Recognition of an iron-sulfur cluster assembly accessory protein by an antibody Fv

The target was the iron-sulfur cluster assembly accessory protein of Oscillatoria sp. FACHB-1407, or possibly one domain of it: MIHLSHAAIHELNRLKSRHPNANSVRLAVKPGGCADLHYSLEFGESTTALEHAYQYEGIQLIVDPESLVHLKGITIDYSEDLMGGGFRFHNPNAAHSCDCGNSFVAAHATAEQ

The starting binder was an antibody Fv with these variable domains: VH: QVQLLESGAVLARPGTSVKISCKASGFNIAIYIMHWVKQRPGQGLEWIGGNLPLLELVMYDPKFQGRVTITADTSTSTVFMELSSLRSEDTAVYYCARQKFYGFDYWGQGTLVTVSS VL: DIQMTQSPSSLSASVGDRVTITCKASQDVIGRLSWYQQKPEKAPKSLIYYAGRLQDGVPSRFSGSGSGTDYTLTISSLQPEDFATYYCLQTWDTPFTFGGGTKVEIK

Predicted structure:
């Protein structure tokens, strides 16, 4: 279950207008960033049956199974600050998050030692 | 650290079933997709299926669906593959592998299954 | 099903040569492509994941590149231990499919 705030939905719809061929937004977890893992939001045209789809007002969010392990229960918000607007990730699967808010250390990964 | 240890070689007769295992250490199998891959003697690699226990996700190549069952026991950290109605073309090495970041980063040593009359 | 066409099927090269192996997917796999090395009687070993990311412990002479449908594995200076068969794998859509393999032989 992935939660988008009203502000996040609004901003995603604003960005969608700049990607006229895109059908969906792919939310993924990728290696790197200022911590071990970072979030990726990308507009795209392709989906597969493997992916989980979540519907919001005007937005289809798709998540692959590997990423979903790290994203279950996440809340995605959007807010303005002095540095400009940005997406905020409140992730219950994170052991801790980087100050930038776009990177995190997974709680699952710390047990693999 | 991360290690995948498969069960020993099997000699089986046509029409029977085999169940092979892949014991994982160094990670929690419940949160990874664990795959099975077939390789016939002198041939390439062929994906059979995979299992992600946390999401209750099981995937199969249609060529094997109906004859293969992939299961996991997270309490013993073991993944299983059962192949039924064995034929001579099932003679192959069967690998288990872990998926991480869309690649198979660790592989078991392989289990030789020989099907002969 | 996504077909992975790997070429060449075999090649001969000398130590020190630059070796290039290609995989072409029948449809866009959005970089969810990985490369494996397999020596006789051994399990495959991961080289490259996510199109171009080098697996830990793999020598830097190995590199991957490409996007969309076209992907390349490059060995910048072939070493004697690189004699093996190489496979690509797409993990975009099921069934996941390997390329047919490239056998690299030393001249």

Every structure and every verdict on binding here was predicted by computation, and none was measured. Binder residues carry the prefix H: for the heavy chain or L: for the light chain, and target residues have no prefix. Numbering runs sequentially along each chain.

The site centered on a short helix running from P65 to V69. Leucines of CDR-H2 covered its nonpolar residues P65, L68 and V69, while CDR-H3 hydrogen-bonded to E66, S67 and the preceding D64. CDR-H3 and CDR-L2 shared a patch formed by K30, P31 and L37. The light chain also reached R26, D64 and the loop from S46 to L50, and CDR-H1 met H108 and E112 near the target's C terminus. Each step was made on the running best, initially the starting design, and compared with it.

The first step was H:K100->G, in CDR-H3, where the lysine only grazed E66 and E112. Computed binding went down sharply, and the variant could not be placed on the target with confidence. Such slight contacts did not explain so large a loss. Glycine may have loosened the loop whose neighboring residues held D64, E66 and S67.

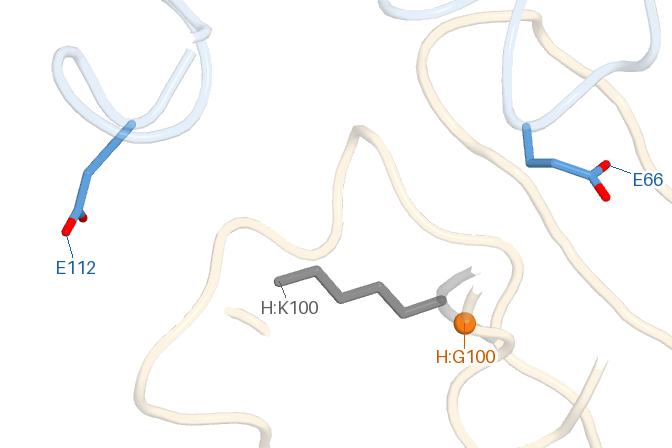
H:K100->G is shown near E66 and E112, with the old side chain in gray, the new one in orange and target residues in blue. Only one of the repeated predictions is pictured each time, with dashes for its possible hydrogen bonds; only those that persist from model to model count as bonds in the text.

Step 2 combined H:Y32->D with L:T94->Q. The tyrosine in CDR-H1 lay against E112 and hydrogen-bonded to it, and the threonine in CDR-L3 rested on L50. The pair was computed to be unfavorable. Glutamine still touched L50, but aspartate gave up the tyrosine's interactions and put a negative charge beside E112. Repulsion between the carboxylates was a plausible cause, although neither substitution was tested alone.

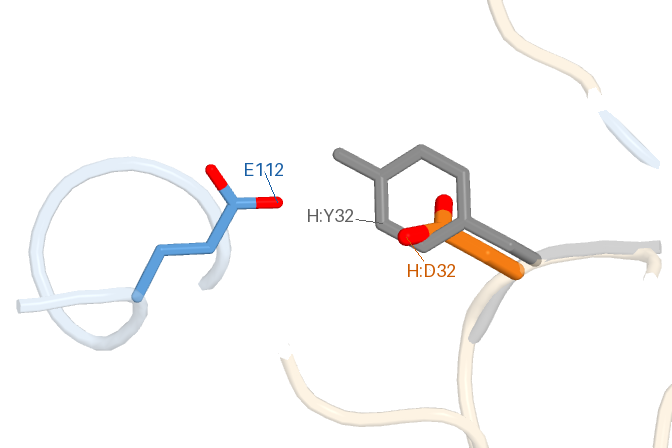
H:Y32->D is shown beside the target's E112.

In step 3, L:T94->I replaced the same threonine against L50 with a fully nonpolar side chain. Predicted affinity was essentially unchanged, and the threonine stayed. Isoleucine also lay on L50 and found no other partner, which suggested that added hydrophobicity had little to offer here.

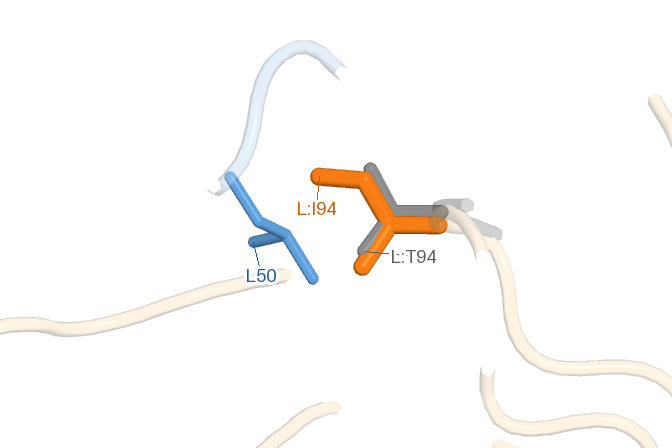
L:T94->I is shown with the target's L50.

Step 4 made H:F101->G and H:Y102->N together in CDR-H3. The phenylalanine covered P31 and L37, the tyrosine lay against D64 and hydrogen-bonded to D64 and S67, and the backbone of each bonded to E66. Predicted affinity decreased greatly. No reliable binding mode emerged. Removing both rings probably cost packing and unsettled the backbone facing E66, but the loss could not be divided between them.

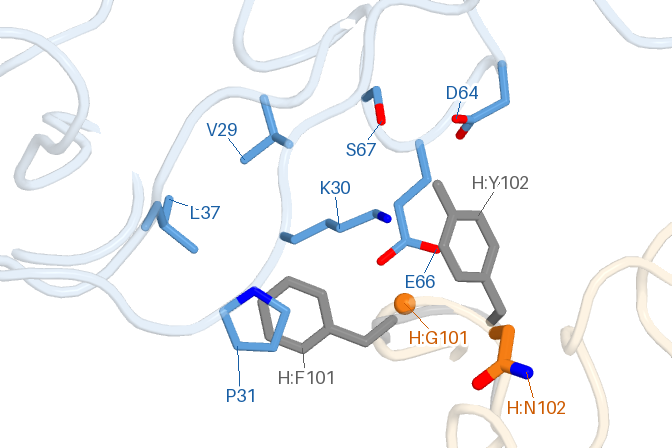
H:F101->G and H:Y102->N are laid onto the earlier design's pose, among V29, K30, P31, L37, D64, E66 and S67.

Step 5, H:K100->R, returned to the lysine at the fringe of E66 and E112. Computed binding held about level, and the substitution was not kept. Arginine made only glancing contact with E66. Unlike glycine, it preserved a long, positively charged side chain, which may have been all the position required.

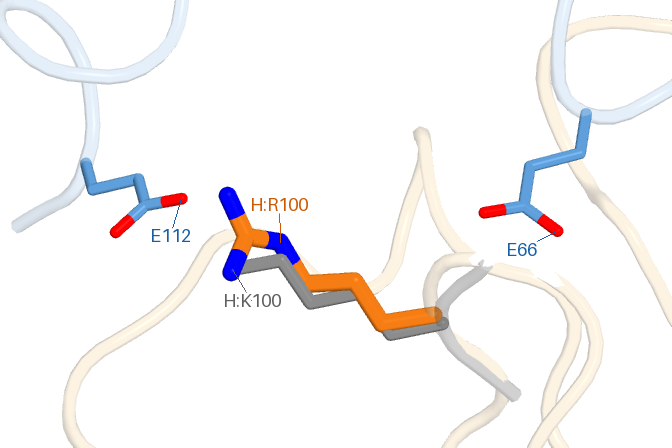
H:K100->R is shown near E66 and E112.

Step 6 introduced H:L52->Y in CDR-H2, where the leucine sat on P65 and V69 of the central helix. This was computed to be strongly unfavorable, and the model settled on no dependable arrangement of the complex. A likely explanation was that the ring crowded a closely fitted surface while bringing a hydroxyl group among nonpolar side chains.

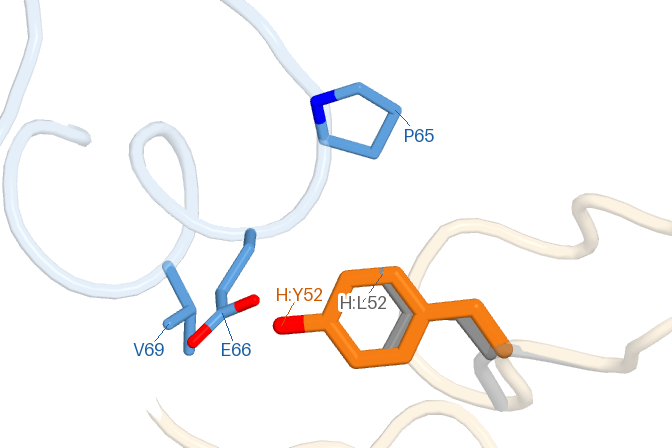
H:L52->Y is shown with P65, E66 and V69.

Step 7, H:L52->F, put a ring without a hydroxyl in place of that leucine on P65 and V69. Computed binding went down, though less than with tyrosine. Phenylalanine kept both partners, but H:I31 lost its contact with V69. The two variants together suggested that aromatic bulk disturbed the packing around the helix, and that the hydroxyl added a further penalty.

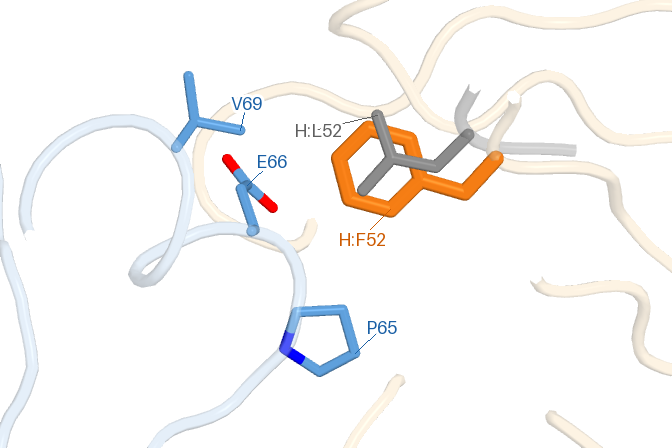
H:L52->F is shown with P65, E66 and V69.

In step 8, H:I31->L changed the CDR-H1 residue that lay against V69 and H108. Predicted affinity increased, and this design became the running best. Leucine touched the same residues, so the contacts alone did not account for the gain. Moving the branch point one carbon away from the backbone may have let the same nonpolar volume fit more comfortably.

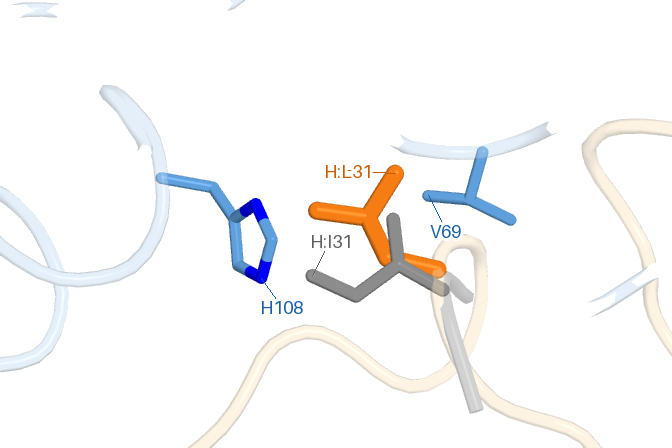
H:I31->L is shown with the target's V69 and H108.

Step 9 was H:K100->H, at a lysine that now brushed only E66. The substitution was computed to be unfavorable. Histidine brushed E66 as well, but the surroundings shifted: H:F101 gained contact with K30, while H:Y32 lost its hydrogen bond to E112 and L:Y50 came away from P31. A shorter, largely uncharged ring may have supported the loop differently from lysine or arginine, with effects felt elsewhere in the interface.

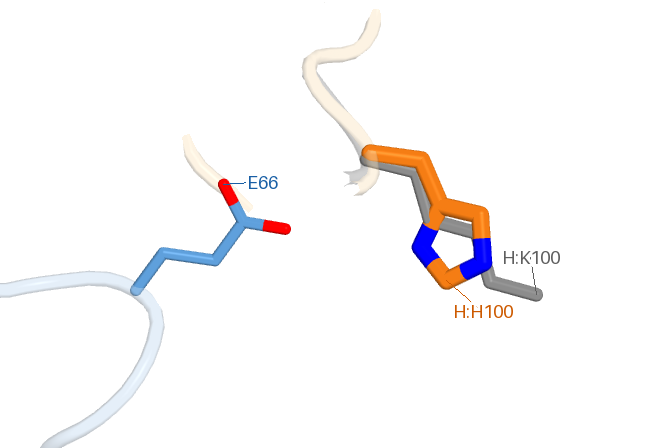
H:K100->H is shown beside E66.

Step 10 made H:L55->P in CDR-H2, where the leucine covered P65 and L68. Computed binding went down steeply, leaving no trustworthy model of the complex. Proline has less reach than leucine, lacks an amide hydrogen and restricts the backbone. It may therefore have both uncovered the helix and distorted the loop carrying the other leucines.

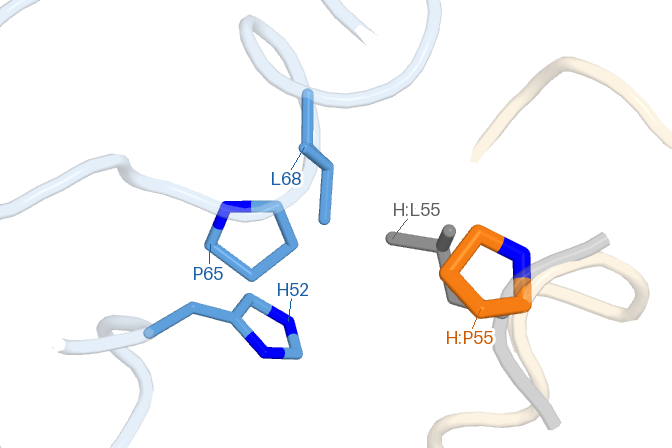
H:L55->P is shown with the target's H52, P65 and L68.

Step 11 paired H:F101->W with L:R53->F. The heavy-chain phenylalanine lay on P31 and L37 and bonded to E66 through its backbone. The arginine, in CDR-L2, rested against P31 and hydrogen-bonded to that residue's backbone. Predicted affinity decreased. Tryptophan retained the old contacts and extended to V29 and K30, and H:Y102 came to rest on E66, but L:F53 had no persistent contact with the target. Losing the arginine's hold may have outweighed the new packing, or the tryptophan may itself have fitted poorly; the pair could not distinguish these readings.

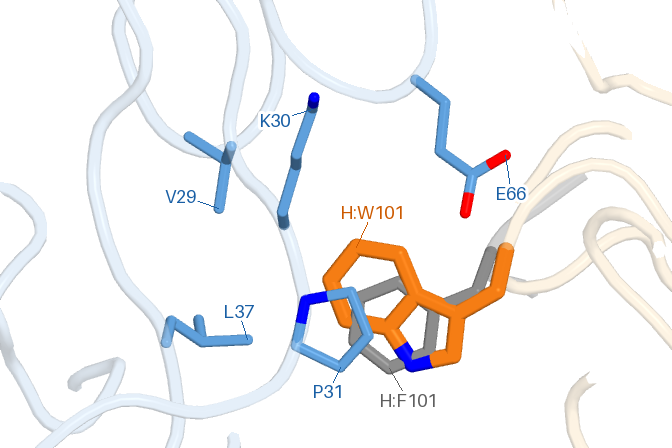
H:F101->W is shown among V29, K30, P31, L37 and E66.

In step 12, H:F101->H alone replaced the ring over P31 and L37. Computed binding scarcely moved, and the running best stayed as it was. Histidine kept P31 and the backbone bond to E66 but no longer reached L37. Meanwhile H:Y32 gained contact with H108, and H:Y102 with E66. The L37 contact appeared to be either dispensable or offset by these adjustments.

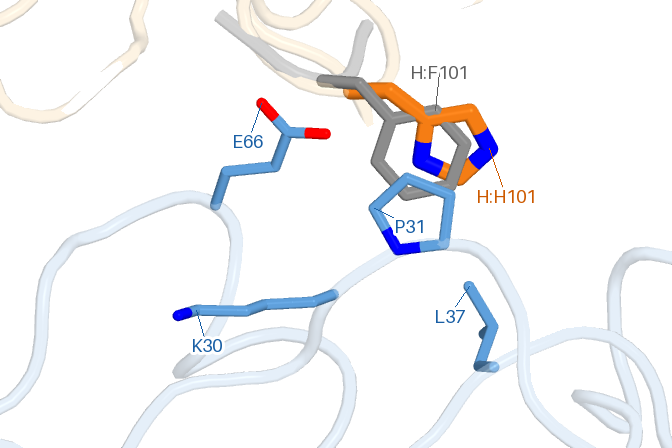
H:F101->H is shown with K30, P31, L37 and E66.

Step 13 was H:Y102->W. The tyrosine lay against D64, with hydrogen bonds to D64 and S67 and a backbone bond to E66. The substitution was computed to be favorable and joined H:L31 in the running best. Tryptophan gave up S67, kept the interactions with D64 and E66, and added packing against K30. In addition, L:Y50 formed a hydrogen bond to K30 and H:Y32 met H108. The indole probably suited this spot because its NH could donate to a carboxylate while its broad face covered the lysine's aliphatic stem.

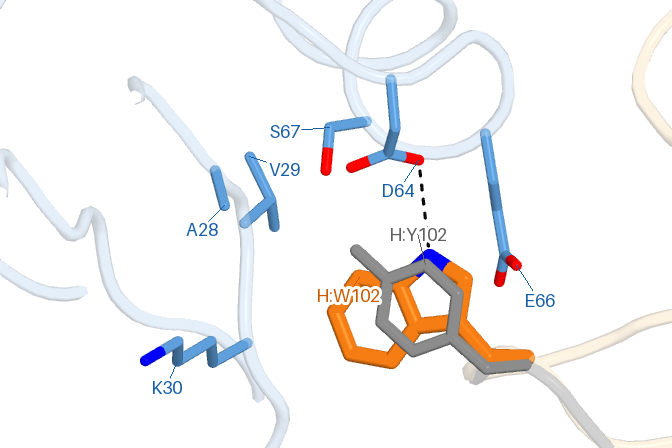
H:Y102->W is shown among A28, V29, K30, D64, E66 and S67.

Step 14 made L:F96->Q in CDR-L3, where the ring leaned on L50. Predicted affinity remained about the same, and phenylalanine was retained. Glutamine hardly reached L50, and a contact that H:F27 had been making with E112 disappeared. As at L:T94, the packing around L50 seemed tolerant of change.

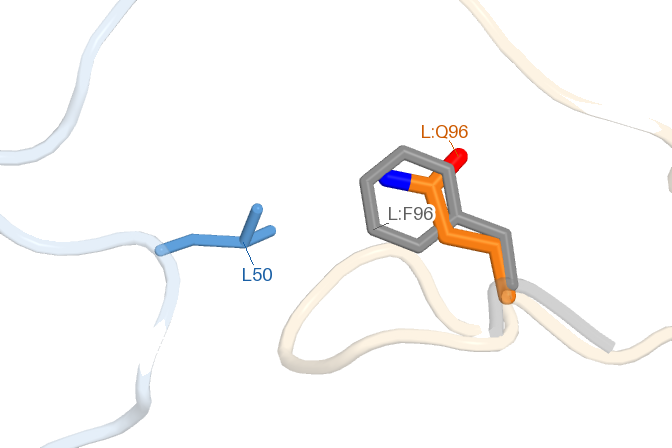
L:F96->Q is shown with the target's L50.

Step 15 repeated H:K100->R, now with H:W102 nearby and the lysine still just within reach of E66. There was no appreciable change in computed binding, so lysine stayed. Arginine skimmed E66 in the same way, and the contact between H:F27 and E112 was lost. The two long basic residues again appeared interchangeable.

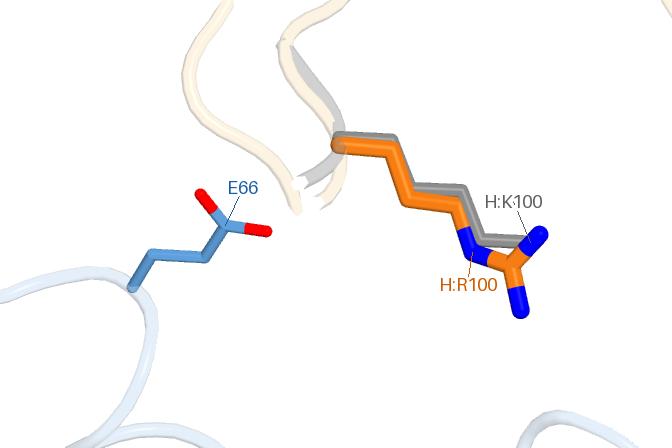
H:K100->R is shown beside E66.

In step 16, L:Y50->W altered a CDR-L2 tyrosine that lay across K30 and P31 and hydrogen-bonded to K30. Computed binding went down. Tryptophan covered both residues but made no such bond. A tyrosine hydroxyl can accept a hydrogen bond from lysine whereas an indole NH cannot, which probably explained why the exchange that helped near D64 was costly here.

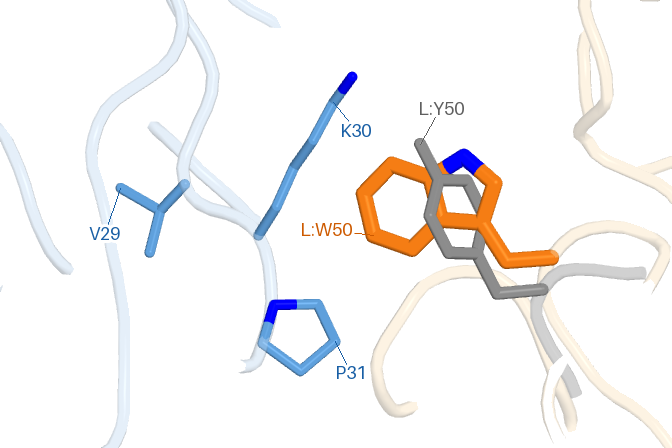
L:Y50->W is shown with V29, K30 and P31.

Step 17 was L:R32->N in CDR-L1. The arginine lay against D64 and formed a salt bridge with it, but also sat close to the positive charge of R26. Predicted affinity decreased markedly, and the variant's position on the target became uncertain. Asparagine is short and neutral, and any relief from repulsion by R26 was presumably small beside the loss of the salt bridge.

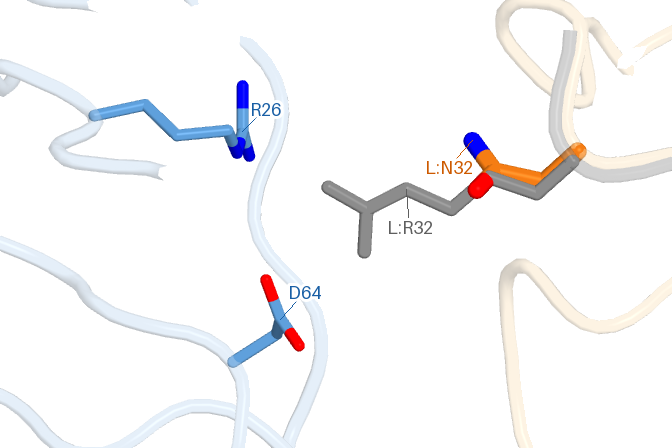
L:R32->N is laid onto the earlier design's pose, beside R26 and D64.

Step 18 combined H:F101->H with L:W92->Y. The phenylalanine still covered P31 and L37 and bonded to E66 through its backbone, while the tryptophan in CDR-L3 lay on R26 and T48. Computed binding went up, and both substitutions were kept. Histidine held P31 and E66 but released L37. Tyrosine stayed on T48 and formed hydrogen bonds to R26 and S46. Elsewhere H:W102 reached A28 and the framework residue L:Y49 reached P31, while H:F27 left E112 and L:T94 left L50. Since histidine alone had made little difference in step 12, the tyrosine's polar contacts were a plausible source of the gain. That earlier design lacked H:W102, however, so only the pair could be credited.

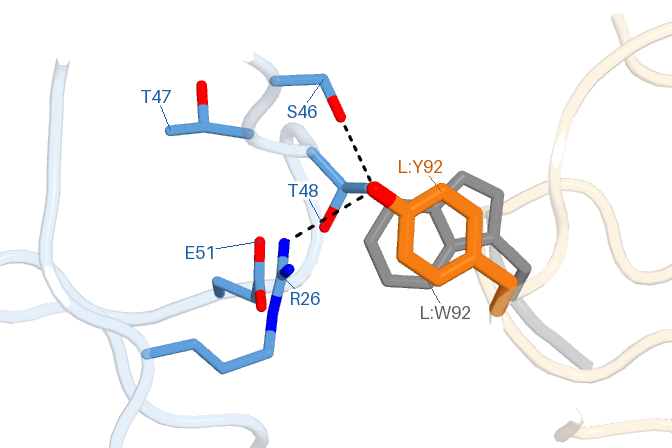
L:W92->Y is shown among R26, S46, T47, T48 and E51.

The design from step 18 was the best overall. It carried H:I31->L, H:F101->H, H:Y102->W and L:W92->Y, its interface was modelled with confidence, and its computed binding was far stronger than that of the start. Its sequence was: VH: QVQLLESGAVLARPGTSVKISCKASGFNIALYIMHWVKQRPGQGLEWIGGNLPLLELVMYDPKFQGRVTITADTSTSTVFMELSSLRSEDTAVYYCARQKHWGFDYWGQGTLVTVSS VL: DIQMTQSPSSLSASVGDRVTITCKASQDVIGRLSWYQQKPEKAPKSLIYYAGRLQDGVPSRFSGSGSGTDYTLTISSLQPEDFATYYCLQTYDTPFTFGGGTKVEIK

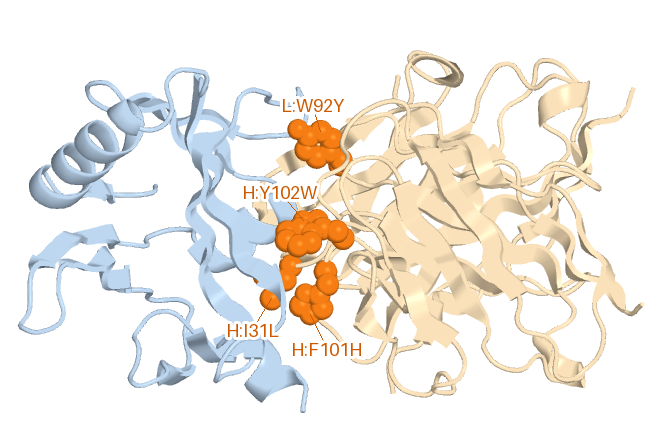
The whole final complex is shown with the target in pale blue, the binder in pale orange and the side chains that differ from the start as orange spheres.

On the nonpolar face of the central helix, the predictions favored aliphatic side chains: H:L31 against V69 and H108, H:L52 against P65 and V69, and H:L55 against P65 and L68. Beside that face, they favored the positive charge of L:R32 and the indole of H:W102 at D64, with the CDR-H3 backbone bonded to E66. A long basic residue, H:K100 or H:R100, was preferred despite making little contact, and either H:F101 or H:H101 served over P31.

Around this core, the favored designs had tyrosines that combined packing with hydrogen bonding. The case was clearest for L:Y50 at K30, while the evidence for L:Y92 at R26 and S46 and for H:Y32 at E112 came only from paired substitutions. The light-chain positions facing L50 allowed some variation without a gain.

The predictions argued against aromatic rings in place of H:L52, proline in place of H:L55, glycine or histidine in place of H:K100, tryptophan in place of L:Y50, and loss of the salt bridge from L:R32. With less certainty about the individual causes, they also disfavored an acid beside E112, removal of the rings of H:F101 and H:Y102 together, and loss of the hold of L:R53 on P31. Overall, they favored close aliphatic packing on the helix, surrounded by side chains whose charges, donors and acceptors matched the target's own.